Client: The target is carboxymuconolactone decarboxylase from Chryseobacterium: MSQRINAFAMGNKSVNALHTMGYHVENSSIDNSFLELLYFRVSQMNGCAFCLDMHSKQLRAKGETEQRIFLISAWRECSFYTAKEKAGLLWAEQLTALNGKEIAEEIYQEVSSQFSETEMVDLTMAIIAINSYNRVNIAFGAEVGSYQVPEKN

The starting design is a 67-residue minibinder: MKLTDEEFLGLGEVDTDDEEDVNLFKYVAKQFLIAVGVLDDPSDYDSEEEIQELFDLVIEKYKEENK

Modelled complex:
């Protein structure tokens, strides 16, 4: 797919507001390595190739194993994610594929049992942020493959 | 010192003595500059000496993109 508008290069205030939200999420109560895991899974669900390229490289740079990256879509069957990670992945899947359905009370209780109230809000906003970035990149056909992880520590 | 940015990034005034203001400004500015293609490594422009340089670069590139 060829690129349409390069939306992030236009400097629109609404786009910069999304970046501001991203900044606060990345400095929230949620661990950054965990955020990258959620970002990758949400990007996988939405089929955002640009975001998959970025977040897979970010995960590897942070020491994430290939096994955890390659098997994340089947996280329910895997023993190498923590209970907190599985709860976050469950929440990410619920919020990404709402489809006009309510979230079952049992699911909410399962997820919220692993997070404080502050963490629940920050987790929810993180999932919203990555979904928003996925949608911009998909809508405008972002070019894929050029992302490079920063070289400095 | 205060940098005024209501026209370019939409952040309003950035107090260069306020660490949070500076960190937010750097974050948003670098996302824009990466998308424009003039910044490859977001760890560049991290020093206090480079903040004014970063601001000036954002102004320059924003005006180019909107002319």
């Amino acid at each position: 797919m060829s690129q349409r508008i390069n939306a992030f290069a236009m400097g629109n205030k609404s786009v910069n507001a999304l970046h501001t939200m991203g900044y606060h999420v990345e400095n929230s109560s949620i661990d950054n390595s965990f955020l990258e895991l959620l970002y990758f899974r949400v990007s996988q669900m939405n089929g955002c190739a640009f975001c998959l390229d970025m977040h897979s490289k970010q995960l590897r740079a942070k020491g994430e194993t290939e096994q955890r990256i390659f098997l994340i879509s089947a996280w329910r069957e895997c023993s190498f994610y923590t209970a907190k990670e599985k709860a976050g992945l469950l929440w990410a899947e619920q919020l990404t594929a709402l489809n006009g359905k309510e979230i079952a009370e049992e699911i909410y209780q399962e997820v919220s049992s692993q997070f404080s109230e502050t963490e629940m809000v920050d987790l929810t906003m993180a999932i919203i942020a990555i979904n928003s970035y996925n949608r911009v990149n998909i809508a405008f056909g972002a070019e894929v493959g050029s992302y490079q992880v920063p070289e400095k520590n | 010192m205060k940098l005024t940015d209501e026209e370019f990034l939409g952040l309003g005034e950035v107090d260069t003595d306020d660490e949070e203001d500076v960190n937010l400004f750097k974050y948003v500015a670098k996302q824009f500059l990466i998308a424009v293609g003039v910044l490859d490594d977001p760890s560049d422009y991290d020093s206090e000496e480079e903040i004014q340089e970063l601001f000036d670069l954002v102004i320059e590139k924003y005006k180019e993109e909107n002319k």

Where do they meet?

Consultant: The binder's first helix lies across a helical stretch of the target, from N16 to E26, and reaches target F8, A9 and G11. A binder loop hydrogen-bonds to target K13 and N16. All structures and binding effects here are computed, not measured. Each variant is compared with the template, the best design so far, and swaps always name binder residues.

Client: What do I34Y and E65Y do? I34 has no lasting contact, and E65 grazes target A9.

Consultant: Predicted binding is essentially unchanged, so the template stays. Y65 rests against target A9 and M10, and Y34 brushes target Y147, without evident benefit.

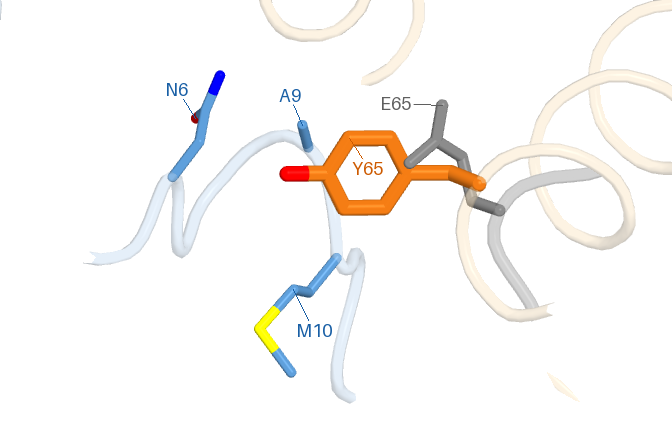
E65Y near target N6, A9 and M10, with the old side chain gray, the new one orange and target residues blue. Each close-up shows one of several predicted models, with close polar atoms joined by dashes; only those that persist from model to model count as bonds in the text.

Client: And L9F, G10L, E20Q and F32R? L9 makes a backbone hydrogen bond with target N16, G10 skims target K13, E20 hydrogen-bonds to target Y23, and F32 covers target A9 and G11.

Consultant: They are predicted to impair binding severely, and no reliable binding arrangement emerges. Arginine may suit F32's nonpolar patch poorly, but any of the four could contribute.

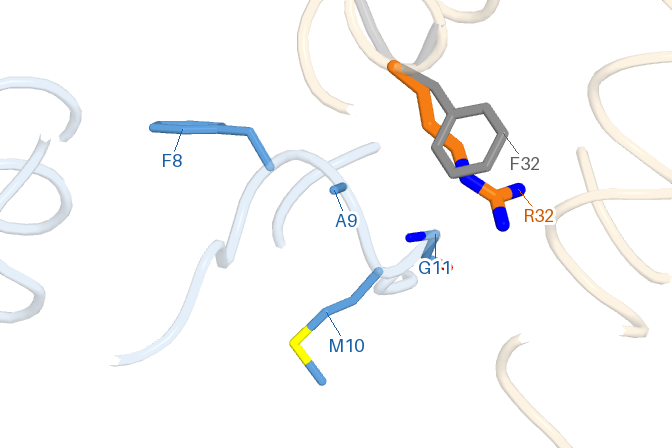
F32R with target F8, A9, M10 and G11.

Client: What about N23F and N66V? Binder N23 sits against target Y23, and N66 just reaches target M10.

Consultant: This variant ranks far lower and cannot be placed with confidence. A phenyl ring may crowd the target tyrosine, though N66V remains a suspect.

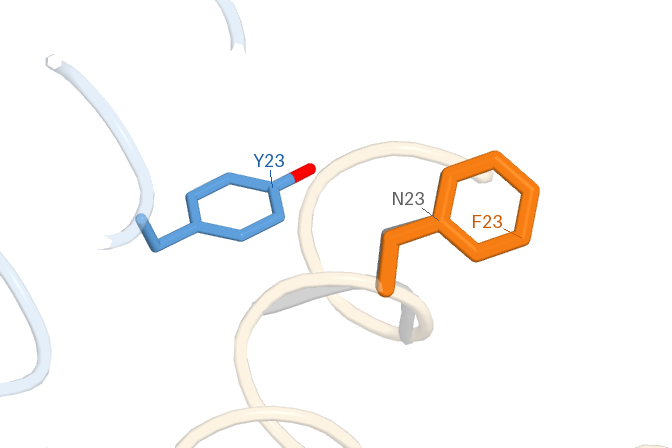
N23F beside target Y23.

Client: Suppose L9F and L24I join I34Y and E65Y. L9 bonds to target N16, L24 lies on target T20 and Y23, and I34 and E65 touch little.

Consultant: That outperforms in silico and becomes the template. I24 keeps leucine's partners, F9 grazes target K13, and the tyrosines sit as before, while binder E20 loses its hold on target Y23. Since the tyrosines alone are neutral, the gain probably involves F9 or I24, perhaps in concert with them.

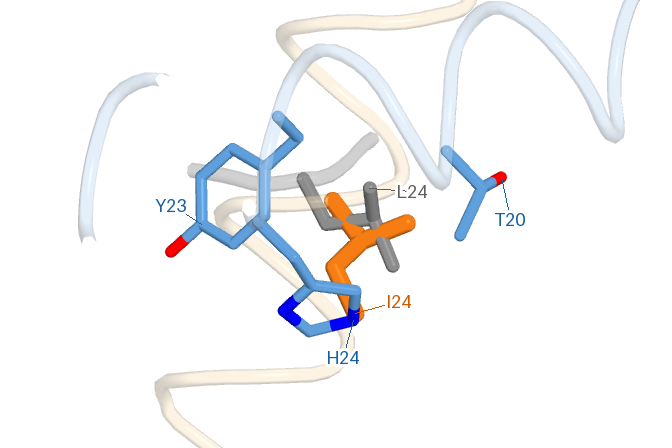
L24I with target T20, Y23 and H24.

Client: How do F32T and Y34F fare? F32 covers target A9 and G11, and Y34 brushes target Y147.

Consultant: They are expected to hurt binding. F34 behaves like the tyrosine, but T32 leaves its patch and only skims target F8 and N16. Losing the ring's broad nonpolar face is the likelier cause.

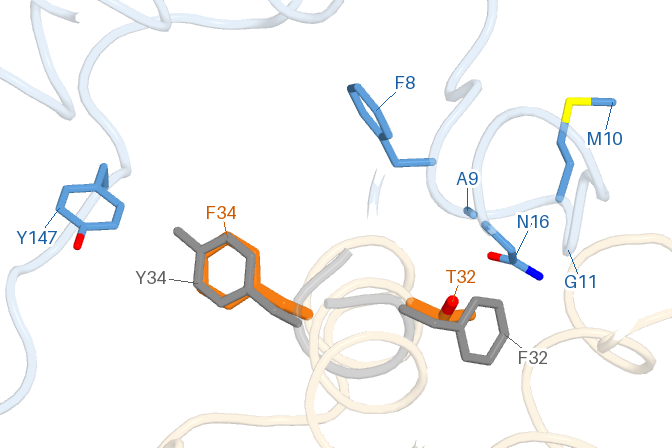
F32T and Y34F with target F8, A9, M10, G11, N16 and Y147.

Client: And T4V, E6D, E7K and Q31K? T4 has no stable partner, E6 makes a backbone hydrogen bond with target K13, E7 grazes that lysine, and Q31 leans on target H19.

Consultant: The set is predicted to boost binding, and all four enter the template. Their contacts stay the same, though binder F9 now settles against target N16. That may help, but no single swap can take the credit.

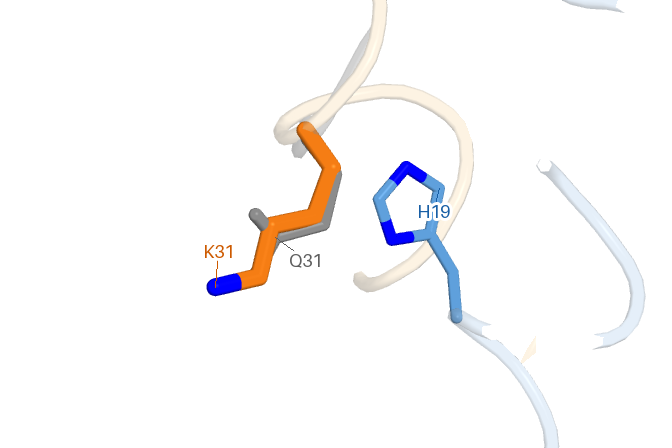
Q31K beside target H19.

Client: What of F9Q, G10M, E20V and N23F? F9 holds target N16, G10 skims target K13, E20 brushes target Y23 and H24, and N23 meets target Y23.

Consultant: The variant underperforms badly in silico, with no trustworthy placement. N23F recurs, which strengthens the suspicion of crowding, although replacing the flexible glycine could also disturb the loop.

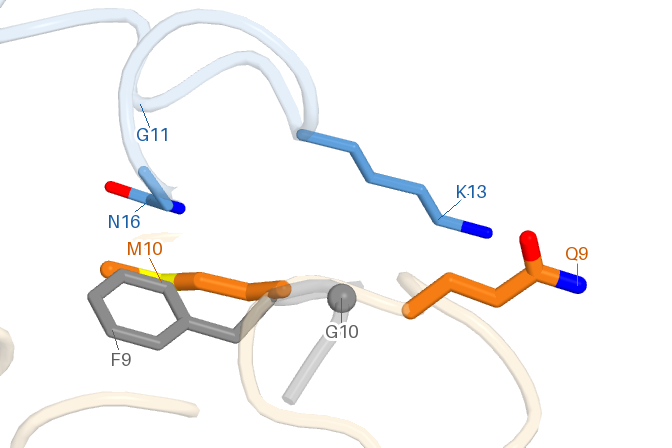
F9Q and G10M, overlaid on the template's pose, with target G11, K13 and N16.

Client: Take E20V with F32V. E20 lightly touches target Y23 and H24, and F32 covers target A9 and G11.

Consultant: Binding is predicted to diminish sharply. V20 has no lasting contact, V32 only skims target F8 and N16, and binder A35 slips off target A9. Valine is nonpolar but apparently too short to replace the ring, though E20V may share the blame.

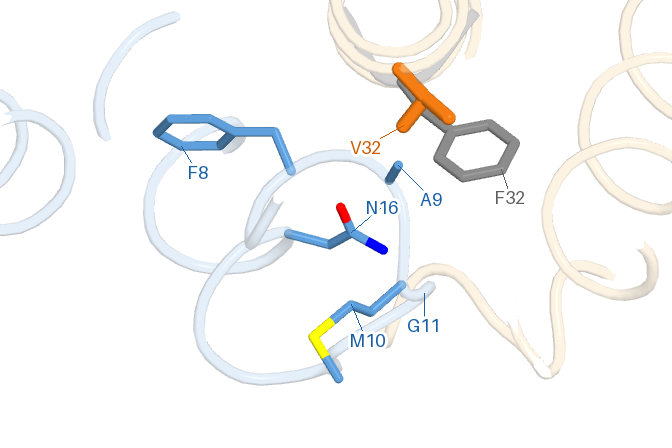
F32V with target F8, A9, M10, G11 and N16.

Client: What happens with K31N, F32Y, L39S and Y65E? K31 leans on target H19, F32 on target A9 and G11, Y65 on target A9 and M10, and L39 on nothing stable.

Consultant: This ranks lower. N31 keeps its partner, and Y32 keeps the patch while adding a hydrogen bond to the backbone of target A9, but E65 hardly reaches the target. The new bond may not repay the cost of desolvating a hydroxyl or losing Y65's ring.

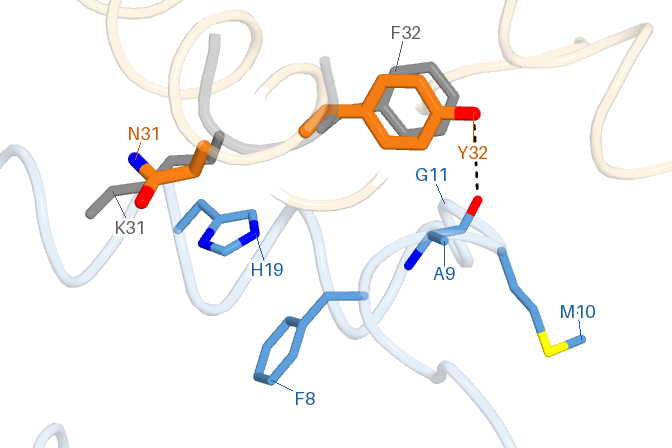
F32Y and K31N with target F8, A9, M10, G11 and H19.

Client: And D6E with A35D? D6 has a backbone hydrogen bond with target K13, and A35 nestles against target F8 and A9.

Consultant: Expect them to hurt binding greatly. Binder K7 takes over the bond from position 6, and D35 stays against the same two residues. Pressing a carboxylate onto that nonpolar surface is probably the larger cost.

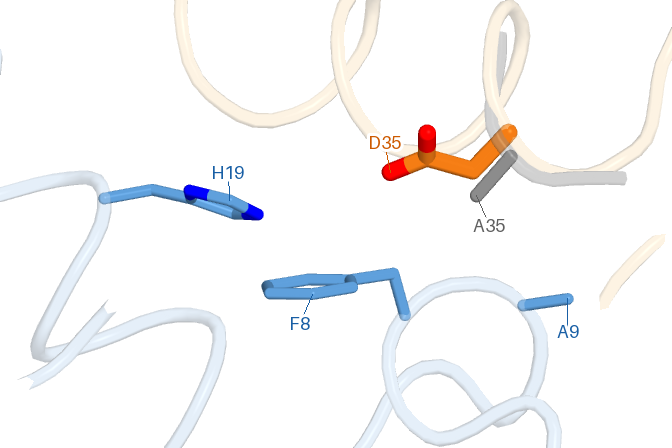
A35D with target F8, A9 and H19.

Client: How about G10Q, N23Y, K31H and A35V? The old residues touch target K13 lightly, then Y23, H19, and the F8 and A9 pair, respectively.

Consultant: They are predicted to impair binding heavily, leaving the complex uncertain. Extra bulk at binder 23 or 35 could push the helix away, but the causes cannot be separated.

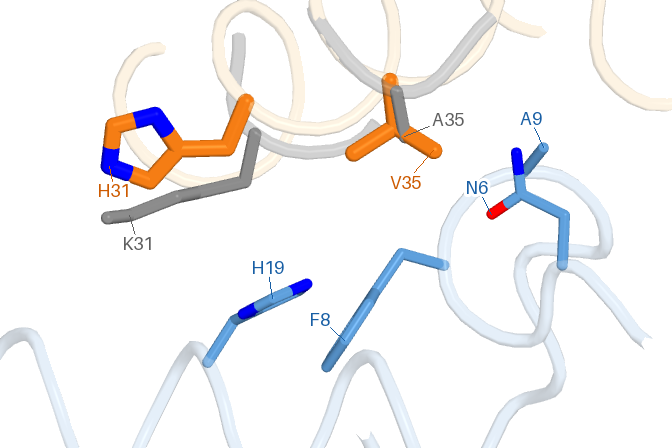
A35V and K31H, overlaid on the template's pose, with target N6, F8, A9 and H19.

Client: And F9N, N23Y, K31N and A35M? F9 holds target N16, while the others meet target Y23, H19, and F8 with A9.

Consultant: The variant ranks much lower, again without a dependable arrangement. It too enlarges binder 23 and 35, consistent with limited room, and it also removes F9's ring.

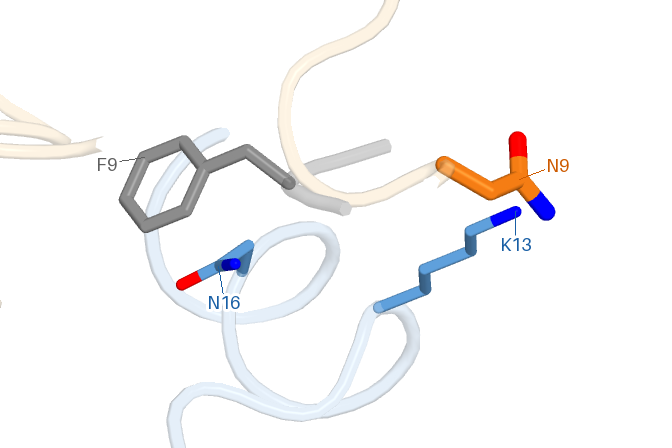
F9N, overlaid on the template's pose, with target K13 and N16.

Client: What do L39G and K63L do? Neither old residue keeps any contact with the target.

Consultant: They are predicted to improve binding, and both join the template. The new residues make no lasting contact either, so their contacts offer no explanation. Glycine might ease the turn after the first helix, or leucine might steady the second helix.

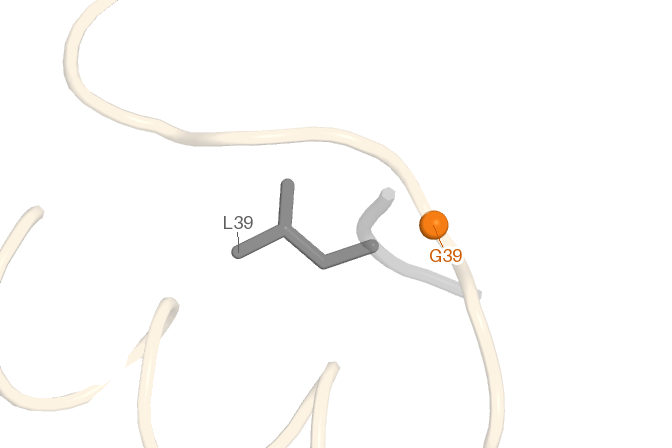
L39G, with no target residue close enough to draw.

Client: Consider F8D, I24W, Y27I and V28H. Binder F8 skims target G11, N12, K13 and N16, and I24 meets target Y23. Y27 spans target H19, G22, Y23 and E26, hydrogen-bonding to the glutamate, and V28 sits on target N16 and H19.

Consultant: In silico this underperforms drastically, and no convincing complex forms. Isoleucine can supply neither Y27's flat ring nor its hydroxyl, and the larger residues on either side may clash, so the center of the interface is probably disrupted.

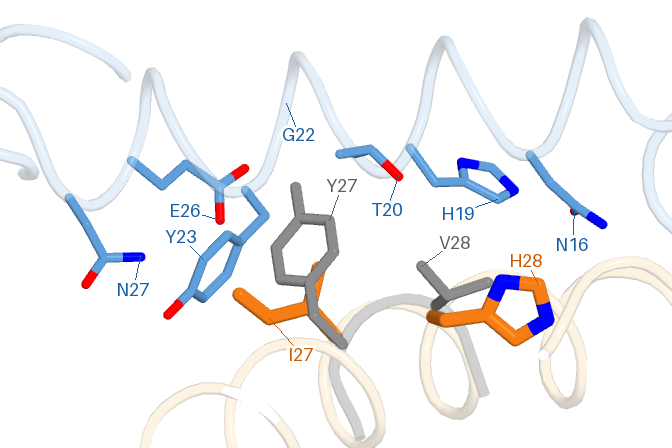
Y27I and V28H with target N16, H19, T20, G22, Y23, E26 and N27.

Client: And F8L, E20D, F32D and Y34R? Binder F8 and E20 touch only lightly, F32 covers target A9 and G11, and Y34 now lies against target F50 and Y147.

Consultant: A steep drop in binding is predicted. L8 and D20 lose touch, D32 leaves the patch, and R34 keeps target Y147 but not F50. Charged groups seem poor replacements for rings on these largely nonpolar surfaces.

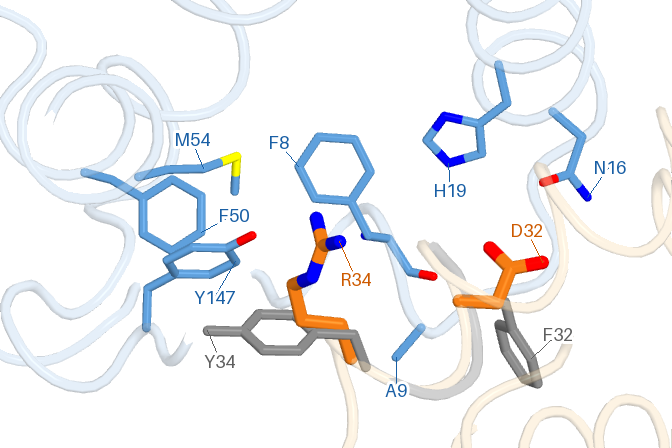
F32D and Y34R with target F8, A9, N16, H19, F50, M54 and Y147.

Client: What about K30M and A35T? K30 grazes target P150, and A35 fits against target F8 and A9.

Consultant: The pair ranks far lower. M30 loses that light contact, while T35 keeps both partners and hydrogen-bonds to the backbone of target F8. A branched side chain may fit poorly despite the bond, though K30M is not cleared.

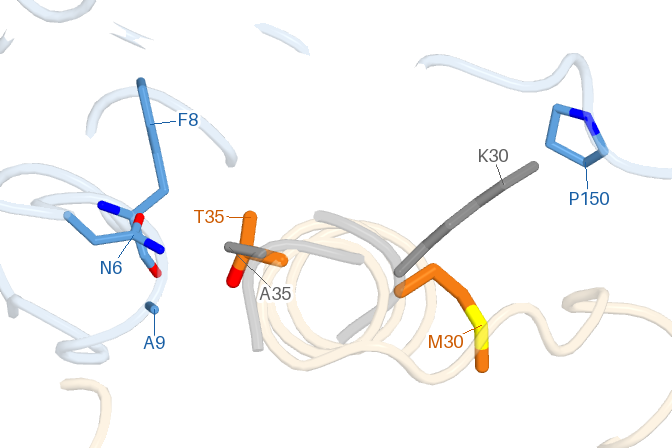
A35T and K30M with target N6, F8, A9 and P150.

Client: How do K31P, Y34A, A35S and Y65E fare? The old residues rest on target H19, F50 with Y147, F8 with A9, and A9 with M10, respectively.

Consultant: They are expected to hurt binding substantially. P31 and S35 keep their partners, and S35 makes a backbone hydrogen bond with target N6, but A34 loses contact and E65 nearly does. Two rings are gone, and proline probably strains the helix.

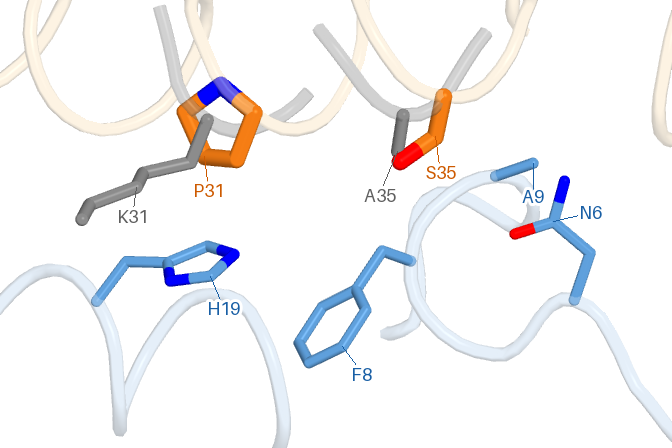
A35S and K31P with target N6, F8, A9 and H19.

Client: And V28I, K31F, Y34I and Y65E? V28 sits on target N16 and H19, K31 on target H19, Y34 on target F50 and Y147, and Y65 on target A9 and M10.

Consultant: This is predicted to diminish binding markedly. I28 and F31 keep their partners, but I34 loses target F50 and E65 loses target M10. Binder N66 shifts its hydrogen bond from the backbone of target M10 to A9. The tyrosines may matter more in this template than when added alone, or the bulkier 28 and 31 may crowd target H19.

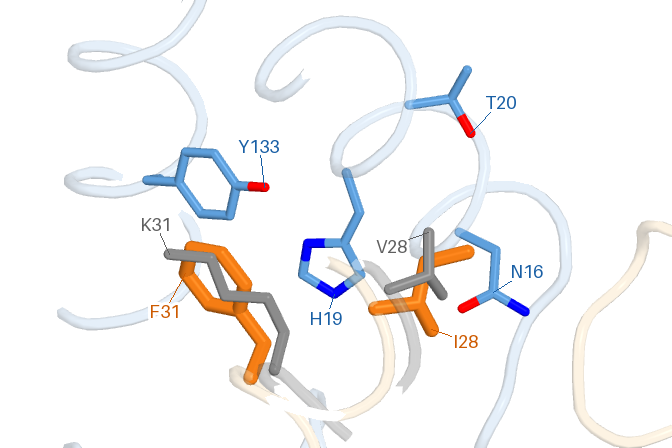
V28I and K31F with target N16, H19, T20 and Y133.

Client: Which design comes out best overall?

Consultant: The template carrying T4V, E6D, E7K, L9F, L24I, Q31K, I34Y, L39G, K63L and E65Y. It ranks far higher than the start, with a confidently predicted interface: MKLVDDKFFGLGEVDTDDEEDVNIFKYVAKKFLYAVGVGDDPSDYDSEEEIQELFDLVIEKYLEYNK

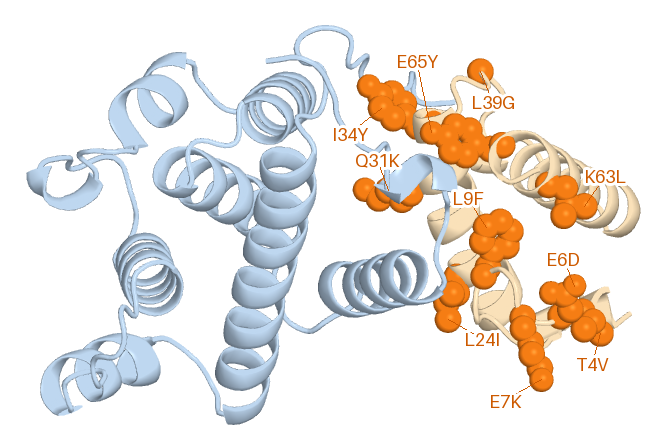
The final complex, with the target pale blue, the binder pale orange and side chains that differ from the start as orange spheres.

Client: So what does this target want from a binder?

Consultant: The predictions favor a helix that presents rings alongside compact side chains. Binder Y27 spans target H19 to E26 and hydrogen-bonds to the glutamate, flanked by aliphatic I24 and V28, with K31 against target H19. Phenylalanine at binder 32 covers target A9 and G11, and alanine at 35 fits against target F8 and A9. Binder Y34 reaches target F50 and Y147, while Y62, Y65 and N66 engage target A9 to G11.

They disfavor aromatics at binder 23, small or charged residues at 32, and anything larger than alanine at 35, and extra hydrogen bonds at 32 or 35 bring no net gain in the variants that make them. Every swap comes with others, so these preferences are inferences from recurring patterns.